The starting design was an 86-residue helical minibinder directed at a HEAT repeat domain-containing protein from Streptomyces. All structures and changes in binding described here were computed, and none was checked by experiment.

Target: MLSWEKWDALVAAETEIARLRVDVNQLPMRAEVIERAVKCTAPWERSTALTFLQDFPEEVPRLLELLVDLCLSSRWAPSAREALWSARYDIDAQVLGDVVLRYLADGDVEDYRLLADTLTYIEAWPALGELIAQAGRSDDAEVREIGEELARSYRGLLP

Starting design: MLSRSEERRERRRKREDRQDEELVRSIVAAIKDRGNDDAVAVFRTFVRIFGKAMLSTPSMQSKLFRALRAEGYPESAIQRMLALLR

The binder's long first helix lay across the target. Near its start, Arg8, Arg9 and Arg12 met an acidic patch comprising the target's Asp69, Asp108, Glu110 and Asp111. Farther along, Glu16 and Asp20 paired with target Arg75. The second helix set Phe46, Ile49 and Phe50 against target Trp44, while the third brought Met54 against target Arg75 and Trp76. Each round modified the best design so far, called the reference.

## Round 1: positions 15 and 57

The first round put glutamate in place of Arg15, which grazed target Thr41, and serine in place of Thr57, which rested on target Arg75. The predicted outcome was a large gain in binding, and this design became the reference.

Glu15 packed against Thr41 and formed a salt bridge with target Arg46, whereas Ser57 only brushed Arg75. Binder Arg4 and Ser5 also gained backbone hydrogen bonds to target Asp106. Reversing the charge near Arg46 plausibly helped, although the two substitutions were not separated.

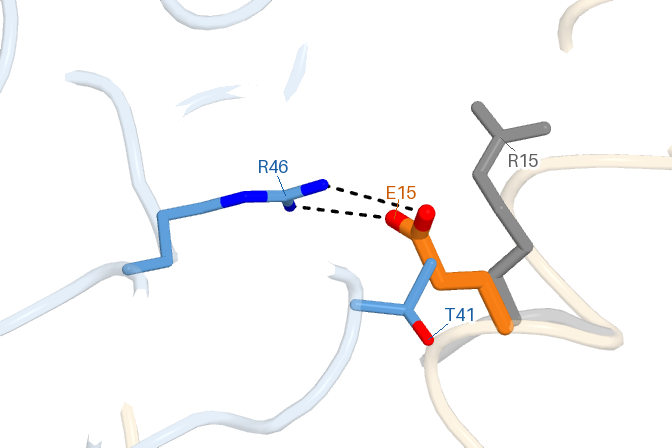
Glutamate in place of Arg15 beside Thr41 and Arg46, with the old side chain gray, the new one orange and target residues blue. These views use one predicted model apiece and draw its polar contacts as dashes; the text goes by what most predictions agree on, which may be fewer bonds.

## Round 2: positions 15 and 22

Leucine in place of Glu15, the partner of target Arg46, was combined with proline in place of Glu22, which lay against target Ala42 and Pro43. Applied together, they yielded a much looser binder in the model and were discarded.

Neither new residue kept a steady hold on the target. Leucine cannot form a salt bridge, and proline lacks the amide hydrogen that sustains a helix, so either could have contributed.

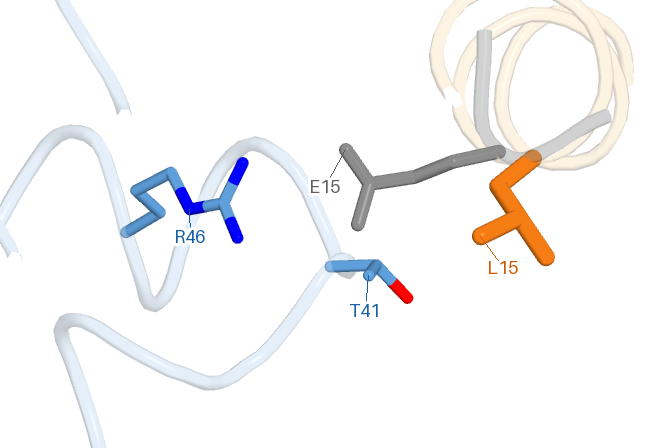
Leucine in place of Glu15, with target Thr41 and Arg46.

## Round 3: position 15

Proline in place of Glu15 next altered the site facing target Thr41 and Arg46 on its own. A severe impairment of binding was predicted, and glutamate stayed.

Pro15 still touched Thr41, but the salt bridge was gone, as were the backbone hydrogen bonds from binder Arg4 and Ser5 to target Asp106. Lost charge pairing and a strained helix were both likely causes.

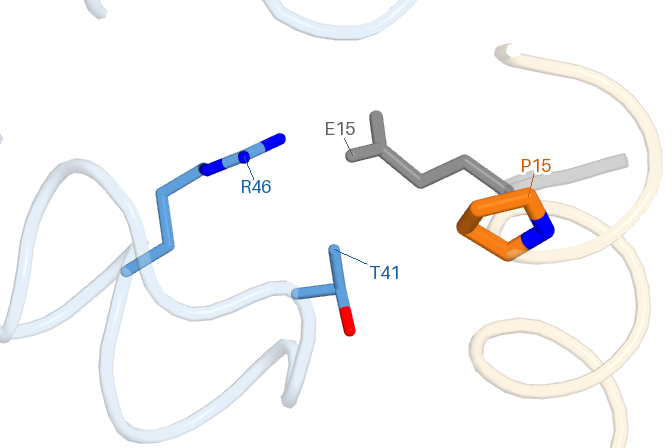
Proline in place of Glu15, with target Thr41 and Arg46.

## Round 4: position 9

Lysine was introduced in place of Arg9, which formed salt bridges with target Asp108 and Asp111. With this substitution, binding was expected to strengthen, and the design became the reference.

Lys9 kept both bridges and added one to target Glu110. Its compact charged tip apparently fitted among the clustered carboxylates better than arginine's broad guanidinium group.

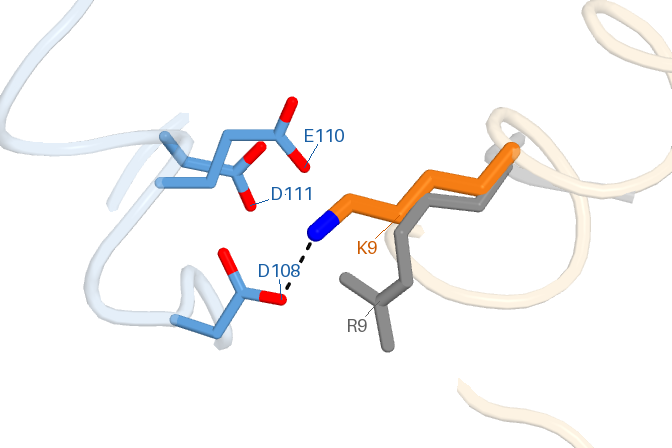
Lysine in place of Arg9, with target Asp108, Glu110 and Asp111.

## Round 5: positions 20 and 54

This round placed leucine in place of Asp20, which paired with target Arg75, and tryptophan in place of Met54, which packed on target Arg75 and Trp76. According to the structural model, the pair sharply decreased binding, so the reference stood.

Leu20 scarcely reached Arg75, and binder Gln19 lost its hydrogen bond to that residue. Trp54 retained the packing and added a hydrogen bond to the Arg75 backbone. Fewer polar partners for the arginine side chain, or excess bulk beside it, might explain the loss.

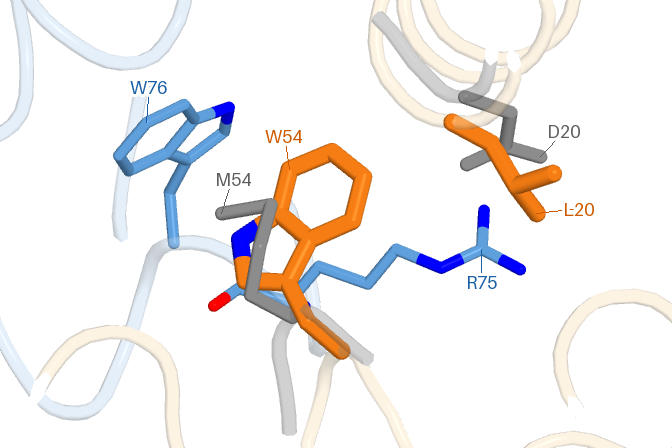
Tryptophan in place of Met54 and leucine in place of Asp20, with target Arg75 and Trp76.

## Round 6: positions 5 and 22

Alanine in place of Ser5 accompanied lysine in place of Glu22. The serine had hydrogen-bonded to target Asp106 and Asp111, and the glutamate had rested on target Pro43. After these substitutions, the computed affinity was much lower, and neither was kept.

Ala5 merely packed on Asp106, having lost both hydrogen bonds. Lys22 still touched Pro43, but binder Ser26 lost its hydrogen bond to target Trp44. Both sites may have shared the cost.

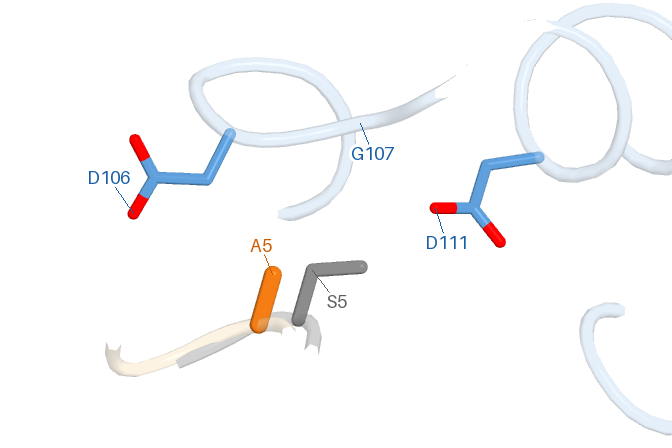
Alanine in place of Ser5, with target Asp106, Gly107 and Asp111.

## Round 7: position 21

Lysine was tried in place of Glu21, a first-helix residue with no lasting target contact. The predicted outcome was no real change in binding, and the reference was retained.

Lys21 made no steady contact either, which probably explains why even a charge reversal was tolerated.

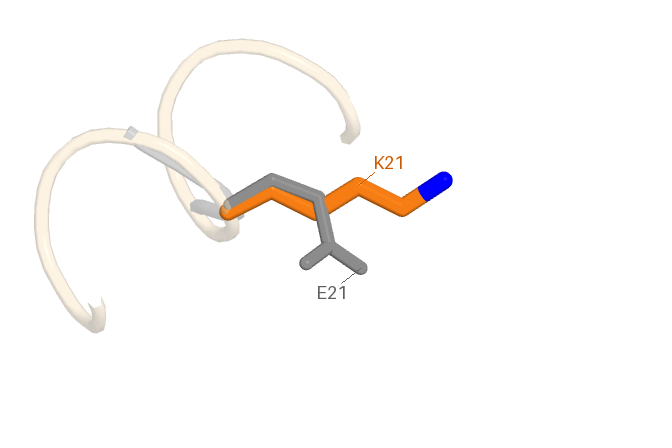
Lysine in place of Glu21, with no target residue near enough to be drawn.

## Round 8: positions 20 and 50

Asparagine in place of Asp20, the partner of target Arg75, was paired with methionine in place of Phe50, which packed on target Pro43, Trp44 and Ser47. In the model, these yielded a binder about equivalent to the reference, and they were not adopted.

Asn20 held Arg75 through a hydrogen bond, while Met50 touched only Trp44. Binder Glu16 lost its bridge to Arg75, but binder Arg11 gained one to target Asp69. Gains and losses may have balanced.

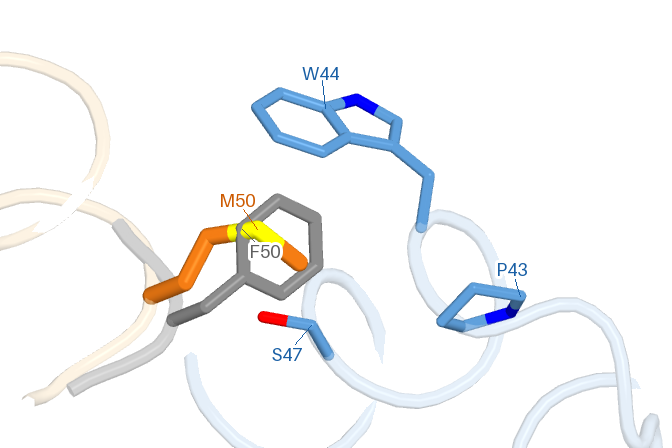
Methionine in place of Phe50, with target Pro43, Trp44 and Ser47.

## Round 9: positions 8 and 50

Methionine in place of Phe50, beside target Trp44, returned with tyrosine in place of Arg8, which in the reference lay against target Tyr103. The prediction was a probable impairment, and both were dropped.

Tyr8 packed on target Asp69 and Leu72 and hydrogen-bonded to the former, while Met50 touched Trp44 and Ser47. Binder Ser5 lost its bond to target Asp111, and Lys9 its bridge to target Glu110. Since Met50 had been tolerated in round 8, removing a positive charge near the acidic patch was the likelier cause, though it was not tested alone.

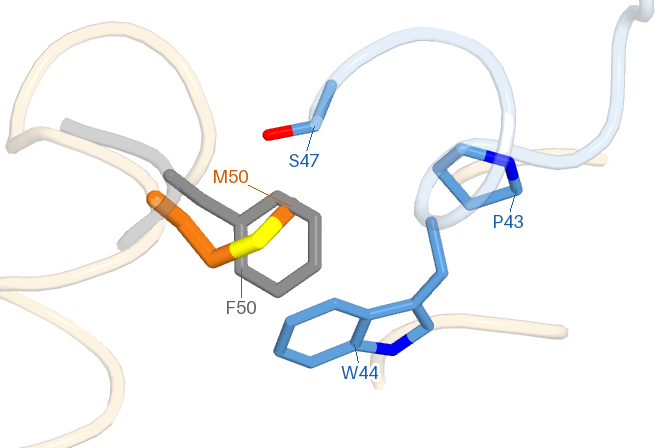
Methionine in place of Phe50, with target Pro43, Trp44 and Ser47.

## Round 10: position 9

Leucine went in place of Lys9, which bridged target Asp108, Glu110 and Asp111. With this substitution, binding was expected to weaken, so lysine remained.

Leu9 found no steady contact. A hydrocarbon side chain offers little to carboxylates, and the result suggested that the charge here mattered.

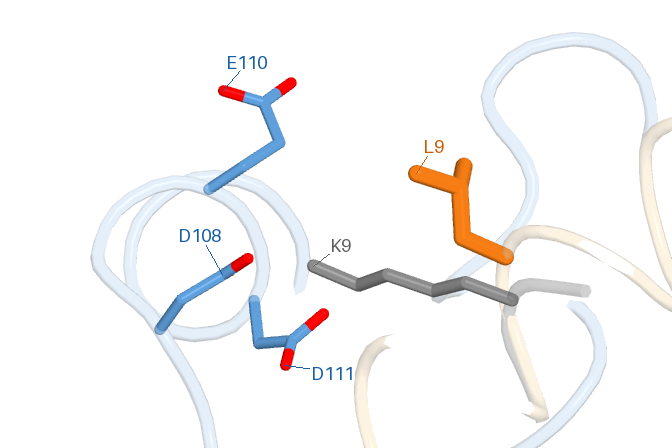
Leucine in place of Lys9, with target Asp108, Glu110 and Asp111.

## Round 11: position 4

Leucine was tried in place of Arg4, whose backbone hydrogen-bonded to target Asp106. According to the structural model, binding was essentially unaffected, and the reference did not change.

Leu4 made the same bond. A main-chain contact can survive a change of side chain, which probably accounted for the tolerance.

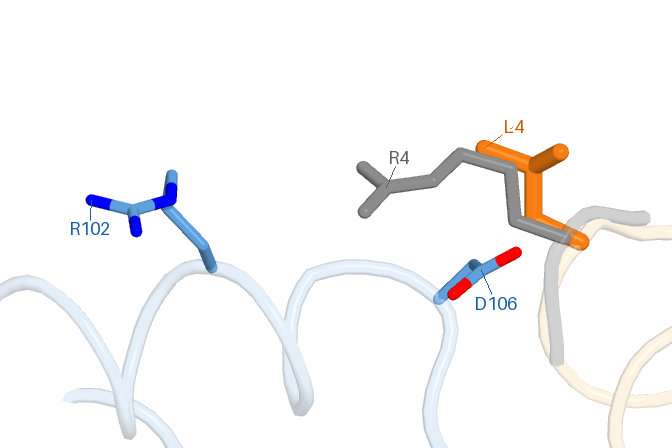
Leucine in place of Arg4, with target Arg102 and Asp106.

## Round 12: positions 9 and 15

Aspartate in place of Lys9 and tryptophan in place of Glu15 altered the residues that paired with the target's acidic patch and with its Arg46, respectively. Afterward the predicted affinity was far lower, and the design was set aside.

Asp9 brought negative charge close to target Asp108, and Trp15 packed on target Thr41 without engaging Arg46. Repulsion probably compounded the loss of salt bridges at both sites.

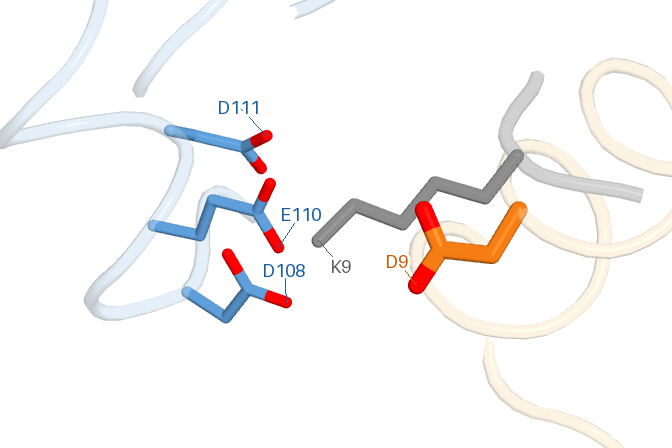
Aspartate in place of Lys9, with target Asp108, Glu110 and Asp111.

## Round 13: position 54

Glutamate was introduced in place of Met54, which lay against target Arg75 and Trp76. The computed outcome was a large loss of binding, and methionine was kept.

Glu54 preserved that packing and gained a backbone hydrogen bond to Arg75, but formed no salt bridge. Binder Ile49 lost contact with target Trp44. These changes hardly explain so large an effect, although partly burying an unpaired carboxylate could have been costly.

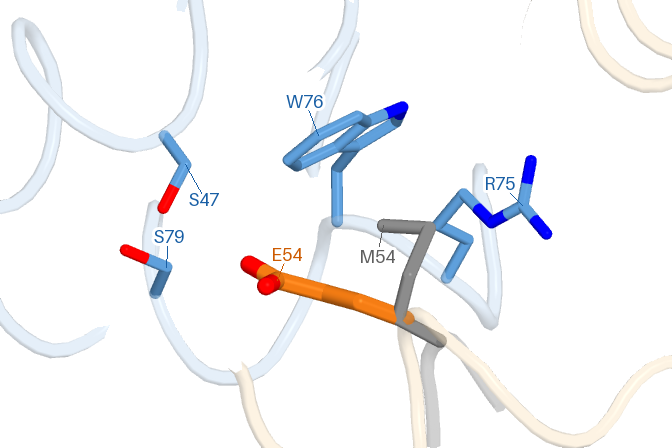
Glutamate in place of Met54, with target Ser47, Arg75, Trp76 and Ser79.

## Round 14: position 22

Arginine was tried in place of Glu22, which rested on target Pro43. It yielded a looser binder in the prediction and was not carried forward.

Arg22 packed on target Ala42 as well as Pro43, yet the hydrogen bond between binder Ser26 and target Trp44 disappeared, as it had in round 6. A long, basic side chain here may have disturbed the neighboring fit.

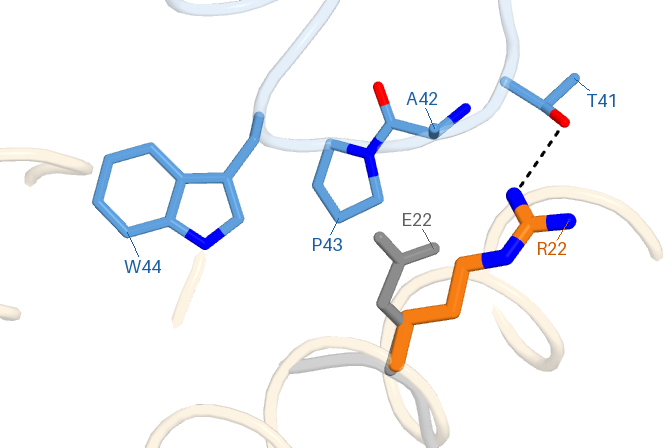
Arginine in place of Glu22, with target Thr41, Ala42, Pro43 and Trp44.

## Round 15: positions 16 and 36

Aspartate in place of Glu16, which packed on and paired with target Arg75, came with aspartate in place of Asn36, a second-helix residue without steady target contact. An improvement in binding was predicted, and the design became the reference.

Asp16 kept both interactions with Arg75, Asp36 remained clear of the target, and binder Arg12 lost its packing on target Leu72. The contacts did not explain the gain, and neither substitution could be credited alone.

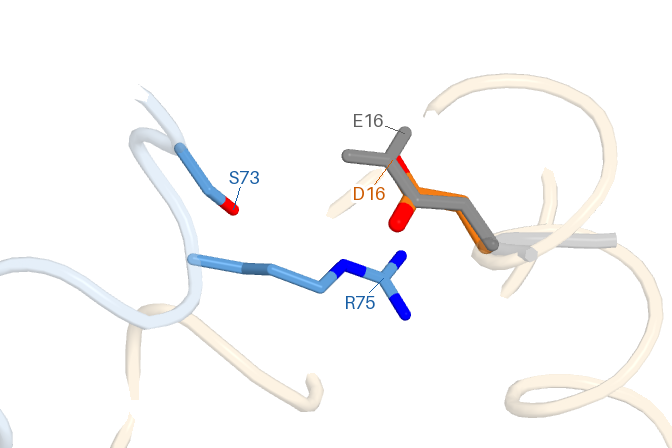
Aspartate in place of Glu16, with target Ser73 and Arg75.

## The final design and the target's preferences

The best design overall carried Lys9, Glu15, Asp16, Asp36 and Ser57. It was predicted to bind far better than the start, with a confidently modelled interface.

Final design: MLSRSEERKERRRKEDDRQDEELVRSIVAAIKDRGDDDAVAVFRTFVRIFGKAMLSSPSMQSKLFRALRAEGYPESAIQRMLALLR

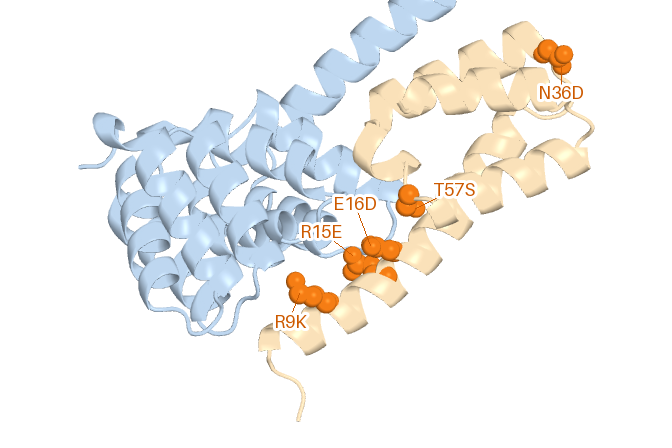
The final complex, with the target pale blue, the binder pale orange and the side chains that differ from the start shown as orange spheres.

The predictions favor a first helix whose charges complement the target's along its length. Toward the acidic patch, they favor lysine at binder position 9, supported by Arg8, Arg12 and the hydrogen bonds of Ser5. Farther along, they favor glutamate at 15 for target Arg46, an acid at 16 and an acid or amide at 20 for target Arg75, and glutamate at 22 beside target Pro43. Nonpolar binder residues at 46, 49 and 50 cover target Trp44, and methionine was preferred at 54, against target Arg75 and Trp76. Positions 4 and 21 appear tolerant.

The modelled losses argue against proline within the first helix, a nonpolar or acidic residue at 9, removal of the acid at 15, a basic residue at 22 and glutamate at 54. Leucine at 20, tryptophan at 54, alanine at 5 and tyrosine at 8 are also suspect, though each was tried only alongside another substitution.